# Study guide: a nanobody against a bacterial response regulator

The target is a response regulator from Burkholderiales, one of the bacterial signalling proteins that typically switch state when an aspartate is phosphorylated; the sequence may be a single domain of it. All structures and binding outcomes described here are computed, not measured in a laboratory.

Target sequence: MQPSASVDFQAKTAAQLSVARILIADDNVDAADTLAMLLETSRYETRTAYNGEQAVELAQSFHPDLAILDINMPVMDGYEACRRLKSMDGPTPILVALTGRGQPADKALARAAGFDIHLLKPTDGGELCRLVDRALADR

Starting nanobody sequence: QVQLVESGGGLVQSGDSLRLSCTASGRNFRYADMGWYRQAPGKRRELVADIDPDGKTEYADSVKGRFTISRDNTKDTVYLQMNSLKPEDTAVYYCNAESEPYGRNYWGKGTQVTVSS

Numbers count residues sequentially along each chain, not by an antibody numbering scheme.

The site is mostly helix surface. Target Lys107, Arg111 and Arg134 supply positive charge, target Leu131, Ala135 and Ile117 offer nonpolar surface, and target Asp116 lies in a loop. In the starting model, the nanobody's Asp33, Asp50 and Glu98 form salt bridges with target Arg111, and Glu98 also reaches target Lys107. Binder Asn105 bonds to target Arg111 and Asp116.

Each trial changes the parent sequence, the best design so far. Substitutions that rank better are carried forward; otherwise the parent sequence stays as it was.

1. Trial 1 is Tyr102Asn + Gly103Ile, both in CDR3. Tyr102 packs against target Leu131, while Gly103 only grazes target Asp116 and Ile117. Does a small polar group beside a bulky nonpolar one suit this surface? Prediction: the pair ranks worse, and the model places neither new side chain reliably. Asn offers less nonpolar surface to Leu131 than Tyr, which may contribute.

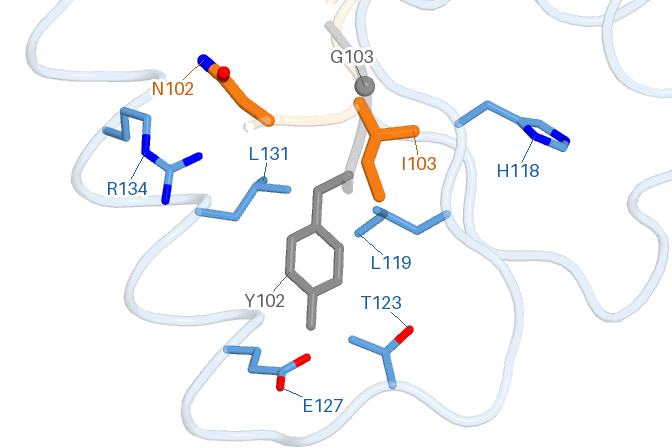
Tyr102Asn + Gly103Ile laid onto the earlier pose, with the old side chains gray, the new ones orange and target residues, including Leu131 and Arg134, blue. Throughout, dashed lines are the polar contacts of just the one model drawn; the text follows the consensus of the predictions, so the two can differ.

2. Trial 2 is Glu98Tyr + Gly103Asn. CDR3 residue Glu98 holds salt bridges with target Lys107 and Arg111; Gly103 makes only slight contact. Can an aromatic ring replace the acid? Prediction: affinity falls, with no dependable placement for either new residue. A likely reason is that Tyr lacks the negative charge that pairs with the two basic residues.

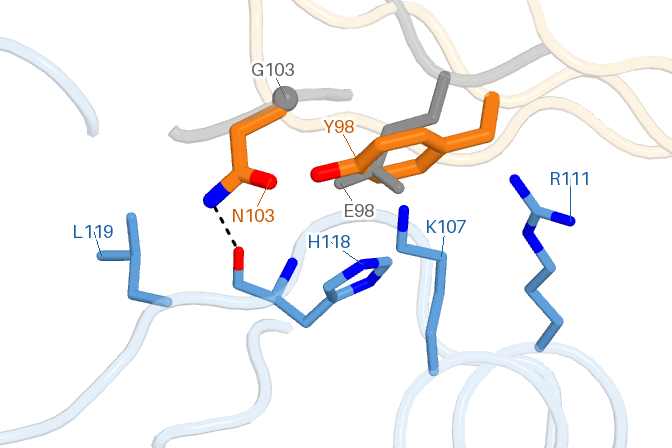
Glu98Tyr + Gly103Asn, shown with target Lys107, Arg111, His118 and Leu119.

3. Trial 3 is Tyr102Phe + Arg104Gly. Tyr102 packs on target Leu131, and Arg104, also in CDR3, packs on target Ile117. What happens when one residue loses only its hydroxyl and the other its whole side chain? Prediction: the design ranks worse, and the new contacts are uncertain. Gly has no side chain to cover Ile117, a plausible cause, though the two effects cannot be separated.

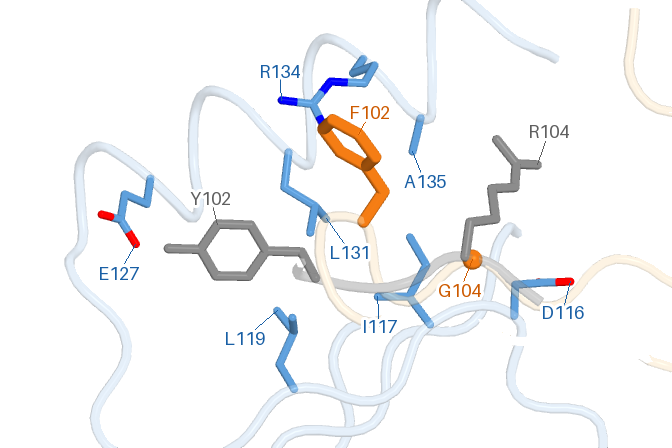
Tyr102Phe + Arg104Gly laid onto the earlier pose, with target Ile117, Leu131, Arg134 and Ala135 among the residues drawn.

4. Trial 4 is Asn96Arg + Arg104His. Asn96, in CDR3, comes only marginally near target Arg111; Arg104 rests on target Ile117. Is a positive charge welcome at 96, and a shorter ring at 104? Prediction: affinity falls, and neither replacement settles into a trustworthy position. Arg96 would add positive charge near Arg111, so repulsion is one possible explanation.

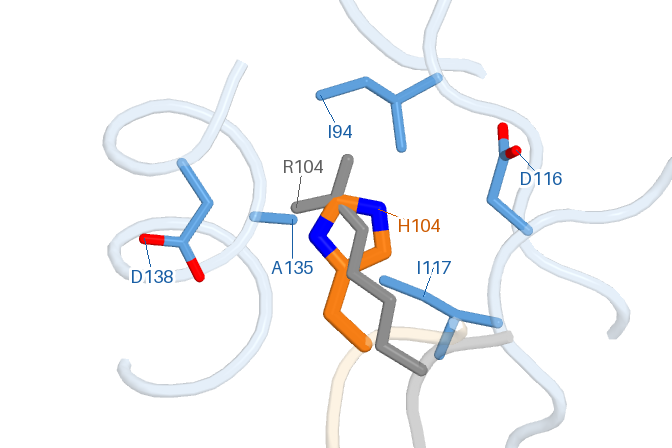
Arg104His, shown with target Ile94, Asp116, Ile117, Ala135 and Asp138.

5. Trial 5 is Asp50Glu + Tyr102Arg. Asp50, in CDR2, forms a salt bridge with target Arg111, and Tyr102 packs on target Leu131. Does a longer acid serve as well as a shorter one, and can Arg stand in for Tyr? Prediction: this version ranks worse, without a reliable pose for either residue. Glu keeps the charge but is longer, so a poorer fit is possible; the Arg change may equally be responsible.

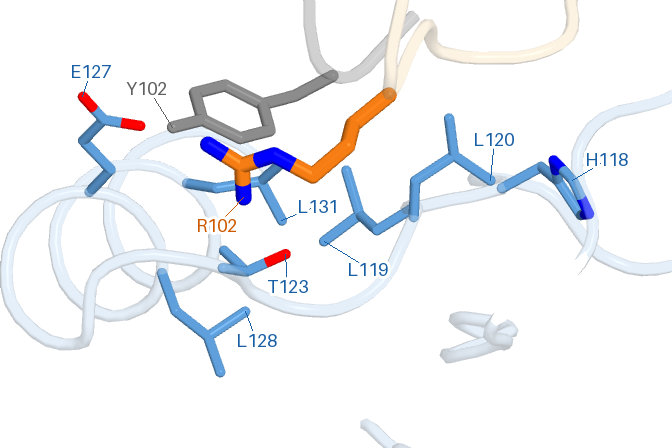
Tyr102Arg laid onto the earlier pose, with target Leu119, Thr123, Glu127 and Leu131 among the residues drawn.

6. Trial 6 is Asp50Gly + Tyr102Gln. The same two contacts are at stake: the salt bridge from Asp50 to target Arg111 and the packing of Tyr102 on target Leu131. Can the interface do without both side chains? Prediction: affinity falls, and the model is unsure where the altered residues sit. Gly cannot supply the charge that Asp50 offers Arg111, which probably matters, though Gln102 may share the blame.

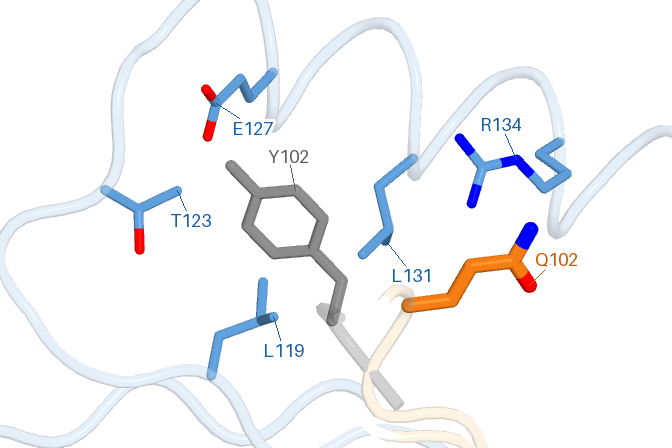
Tyr102Gln laid onto the earlier pose, with target Leu119, Thr123, Glu127, Leu131 and Arg134.

7. Trial 7 is Glu98Asp + Arg104Gln. Glu98 bridges to target Lys107 and Arg111; Arg104 packs on target Ile117. Is a shorter acid enough at 98 while 104 becomes neutral? Prediction: the pair ranks worse, again with no firm placement. Asp retains the charge but has less reach, so weaker pairing is a reasonable inference, not one this double change can prove.

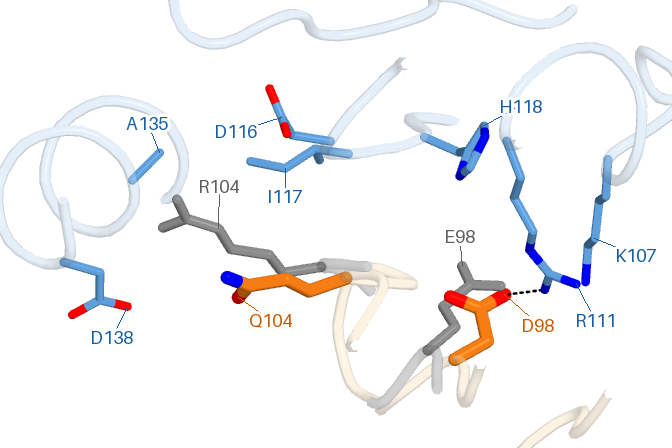
Glu98Asp + Arg104Gln, shown with target Lys107, Arg111, Asp116 and Ile117 among others.

8. Trial 8 is Pro53Ile + Glu58Asp, both in CDR2. Neither original residue holds a steady contact with the target. Can changes at such positions matter? Prediction: affinity rises, and Ile53 and Asp58 join the parent sequence. The new residues make no steady target contact either, so the contacts do not explain the gain.

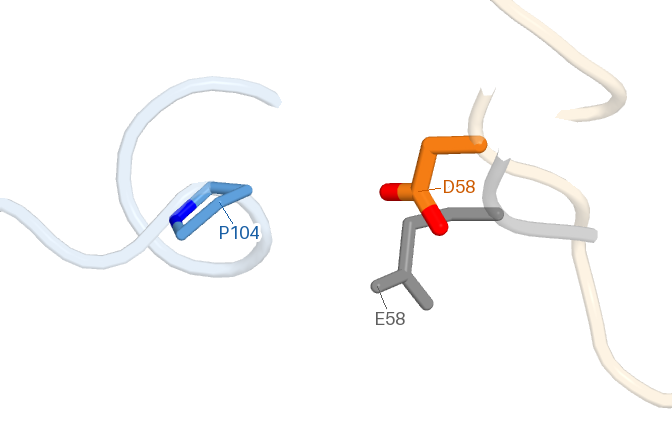
Glu58Asp, shown with target Pro104.

9. Trial 9 is Arg104Tyr + Asn105Gly. Arg104 packs on target Ile117. Asn105 hydrogen-bonds to target Arg111, packs on Arg111 and Asp116, and meets the Asp116 backbone through both its own backbone and its side chain. Does an aromatic at 104 make up for an absent side chain at 105? Prediction: the design ranks far worse, with neither residue confidently placed. Gly cannot make the side-chain bonds of Asn105, a probable contributor.

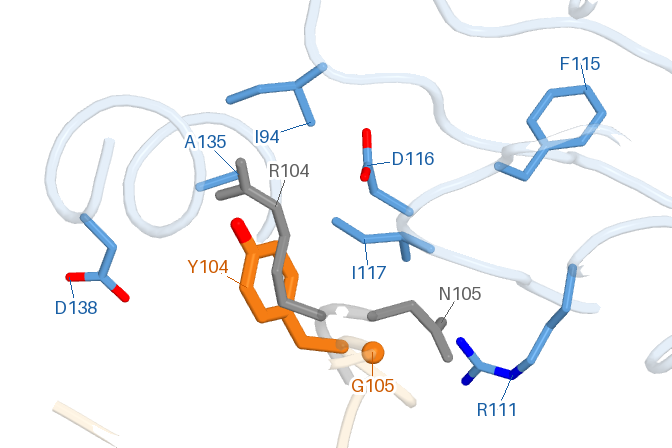
Arg104Tyr + Asn105Gly, shown with target Arg111, Phe115, Asp116 and Ile117 among others.

10. Trial 10 is Pro101Glu + Tyr102Met. CDR3 residue Pro101 has no steady target contact; in the current parent sequence Tyr102 hydrogen-bonds to and packs on target Arg134. Is an acid next to a flexible nonpolar chain a better match here? Prediction: affinity rises, and Glu101 and Met102 are carried forward. Glu101 gains a salt bridge with Arg134, while Met102 packs on Arg134 and Ala135. The added opposite charge plausibly helps, but the pair shares the credit.

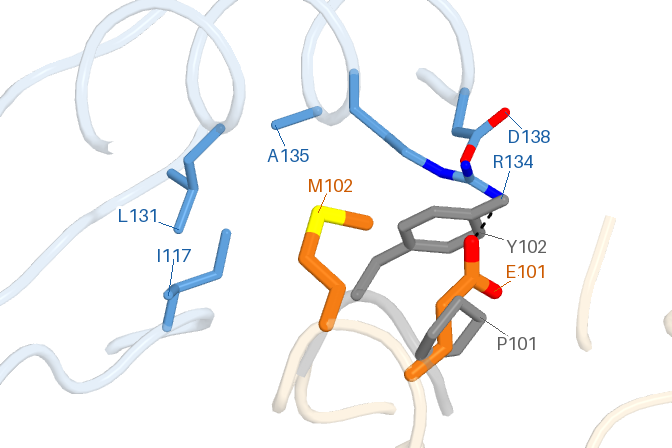
Pro101Glu + Tyr102Met, shown with target Ile117, Leu131, Arg134, Ala135 and Asp138.

11. Trial 11 is Asn96Ser + Arg104Pro. Asn96 lies at the edge of contact with target Arg111. Arg104 packs on target Ile117, and its side chain hydrogen-bonds to the backbone of target Ala135. Can a compact, rigid residue take over at 104? Prediction: affinity falls a long way, and the new contacts cannot be read with confidence. Pro's side chain cannot form that hydrogen bond, which may be part of the cost.

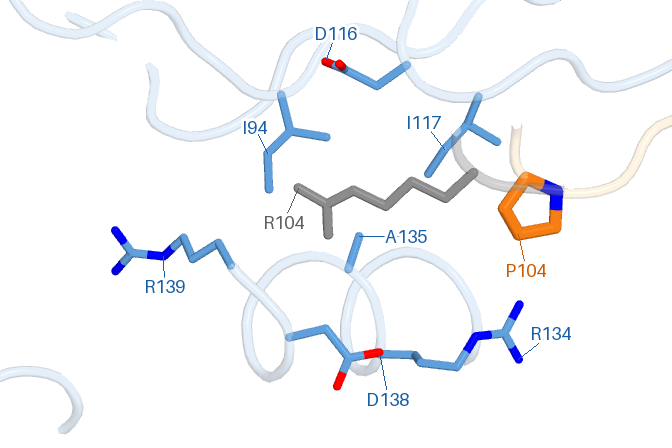
Arg104Pro, shown with target Asp116, Ile117, Arg134 and Ala135 among others.

12. Trial 12 is Glu98Gln + Met102Ile. Glu98 bridges to target Lys107 and Arg111; Met102 packs on target Arg134 and Ala135. What if 98 keeps nearly its shape but loses its charge, while 102 becomes branched? Prediction: this ranks far worse. Ile102 still packs on the same two residues, but Gln98 keeps only a hydrogen bond to Arg111, and binder Asp33 loses its packing there. The missing charge at 98 is the likelier reason, though Ile102 is not cleared.

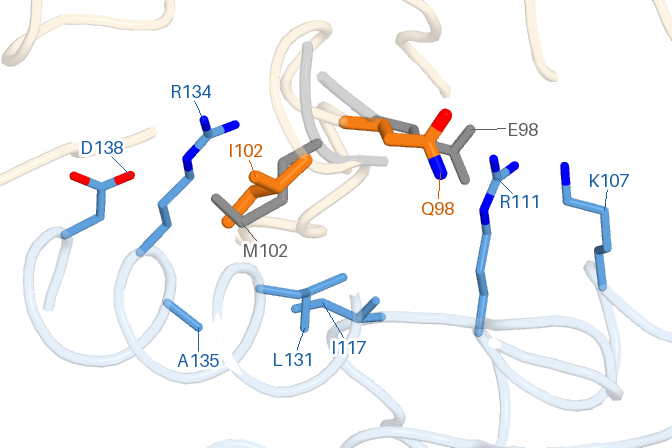
Glu98Gln + Met102Ile, shown with target Lys107, Arg111, Arg134 and Ala135 among others.

13. Trial 13 is Asp50Tyr + Asn105Ile. Asp50 pairs with target Arg111, and Asn105 holds its hydrogen bonds to target Arg111 and Asp116. Could larger, less polar side chains do these jobs? Prediction: affinity drops sharply, with no reliable pose for either. Both replacements are uncharged, and Ile cannot hydrogen-bond through its side chain, so lost polar pairing is a sensible reading.

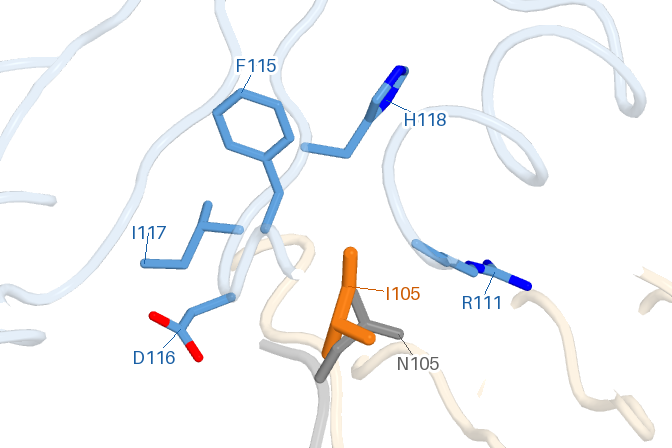
Asn105Ile, shown with target Arg111, Phe115, Asp116, Ile117 and His118.

14. Trial 14 is Asn96Ser + Glu98Asp. Asn96 scarcely meets target Arg111, whereas Glu98 bridges to target Lys107 and Arg111. Do two modest reductions in size leave the site intact? Prediction: the variant ranks far worse, and its new contacts stay unresolved. Asp's shorter reach may weaken the charge pairing, but Ser96 could also contribute.

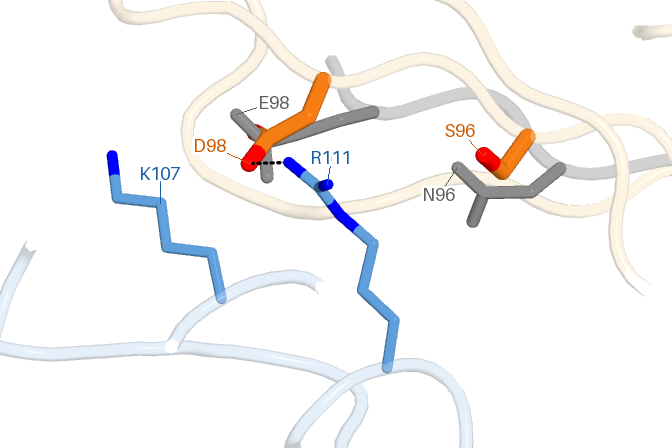
Asn96Ser + Glu98Asp, shown with target Lys107 and Arg111.

15. Trial 15 is Glu101Asp + Arg104Tyr. Glu101 bridges to target Arg134; Arg104 packs on target Ile117 and bonds to the Ala135 backbone. Is a shorter acid sufficient, and can Tyr replace Arg? Prediction: affinity rises, and Asp101 and Tyr104 enter the parent sequence. Asp101 keeps the salt bridge, and Tyr104 packs on Asp116 and Ile117. Tyr's aromatic surface may suit Ile117, although the gain belongs to the pair.

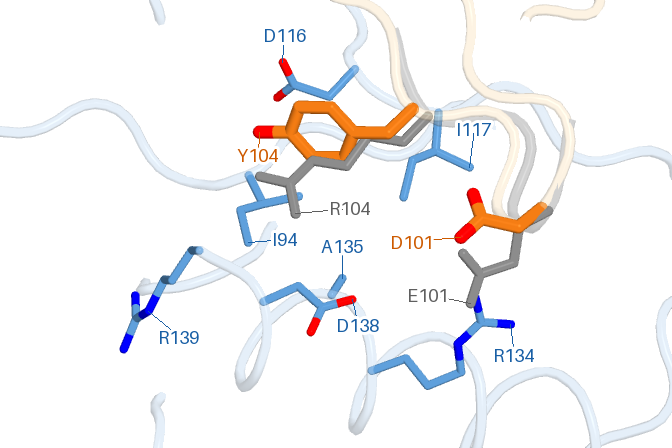
Glu101Asp + Arg104Tyr, shown with target Asp116, Ile117, Arg134 and Ala135 among others.

16. Trial 16 is Glu98Phe + Tyr104Arg. Glu98 bridges to target Lys107 and Arg111, and Tyr104 packs on target Asp116 and Ile117. Does the site accept an aromatic at 98 with Arg restored at 104? Prediction: the design ranks far worse, and neither side chain is placed dependably. Phe has no charge to offer the basic pair, a likely weakness.

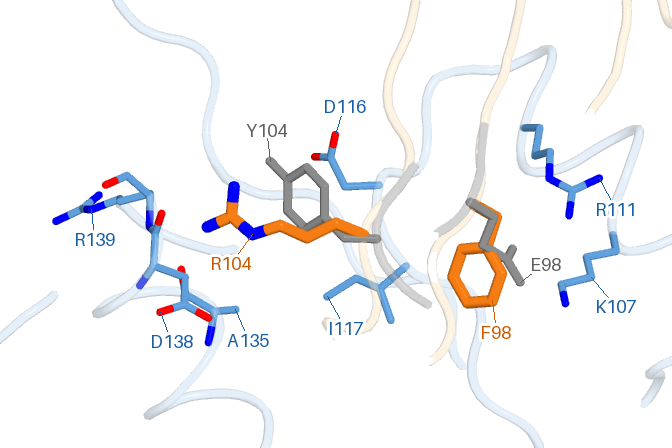
Glu98Phe + Tyr104Arg laid onto the earlier pose, with target Lys107, Arg111, Asp116 and Ile117 among the residues drawn.

17. Trial 17 is Glu98Trp + Met102Glu. Glu98 makes its two salt bridges, while Met102 now packs on target Leu131, Arg134 and Ala135. Can the acid move, in effect, from 98 to 102? Prediction: affinity falls steeply, with no trustworthy new contacts. Trp removes the charge facing Lys107 and Arg111, which may explain much of it; Glu102 also gives up nonpolar surface.

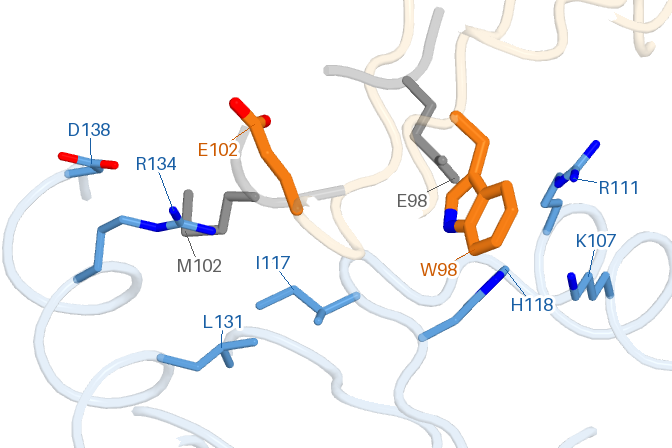
Glu98Trp + Met102Glu, shown with target Lys107, Arg111, Leu131 and Arg134 among others.

18. Trial 18 is Asp33Ser + Asn105Met. Asp33, in CDR1, bridges to target Lys107 and Arg111 and packs on Arg111; Asn105 bonds to target Arg111 and Asp116. Can a small hydroxyl and a nonpolar chain take their places? Prediction: this ranks far worse, and the replacements have no clear position. Ser lacks Asp's charge and Met lacks Asn's polar group, so either loss could matter.

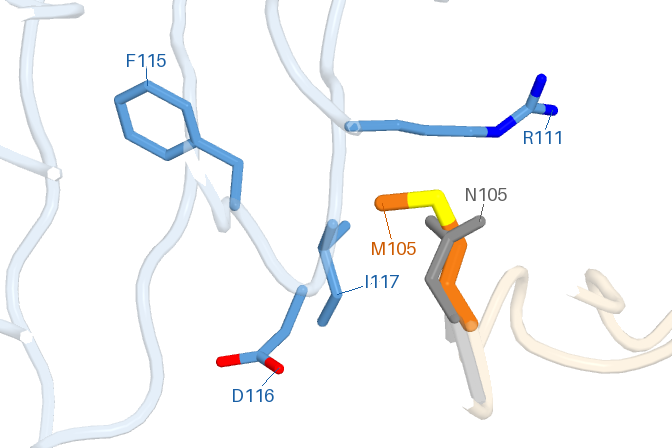
Asn105Met laid onto the earlier pose, with target Arg111, Phe115, Asp116 and Ile117.

The overall best is therefore the design from trial 15, which carries Pro53Ile, Glu58Asp, Pro101Asp, Tyr102Met and Arg104Tyr relative to the start. It ranks far better than the starting design, and its modelled interface is confident.

Final nanobody sequence: QVQLVESGGGLVQSGDSLRLSCTASGRNFRYADMGWYRQAPGKRRELVADIDIDGKTDYADSVKGRFTISRDNTKDTVYLQMNSLKPEDTAVYYCNAESEDMGYNYWGKGTQVTVSS

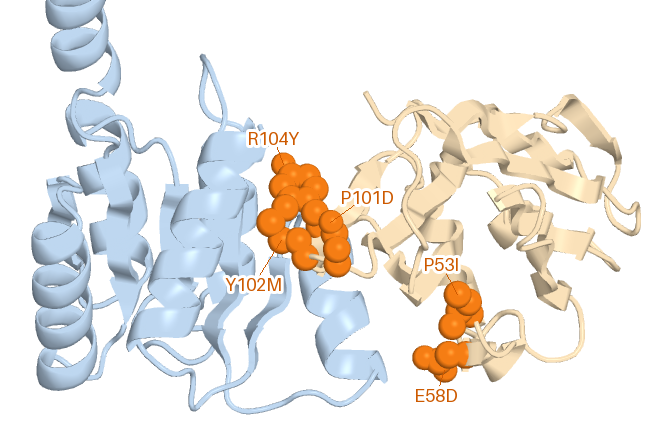
The whole final complex, with the target pale blue, the binder pale orange and the side chains that differ from the start as orange spheres.

What does this target want from a binder? The predictions favor acids facing its basic patch: Asp33, Asp50 and Glu98 toward target Arg111, with 33 and 98 also reaching Lys107. At 98, every replacement tried ranks worse, including Asp and Gln, so both charge and length seem to count. At 50, Glu, Gly and Tyr all accompany losses. Ser33 was tried only alongside Asn105Met, so its own effect is open.

At 101, an acid that can pair with target Arg134 is favored; Glu and Asp both do so in the model. At 102, Met suits the nonpolar surface around Leu131 and Ala135. Asn, Gln, Arg, Glu, Phe and Ile there all appear in losing pairs, but their partners may be to blame. At 104, Tyr is favored for packing on Ile117 in the final setting; its earlier failure came with Asn105Gly. Asn105 is best kept for its polar contacts, since Gly, Ile and Met all accompany large losses.

The predictions advise against removing charge at 98 or polarity at 105, and give no support for changing Asn96 or Gly103. Ile53 and Asp58 are worth keeping as a pair, for reasons the contacts leave unexplained. Framework residues Tyr37, Arg44, Leu47 and Trp107 also touch the target, but were never varied. Because every trial changes two residues, each single-position lesson remains provisional.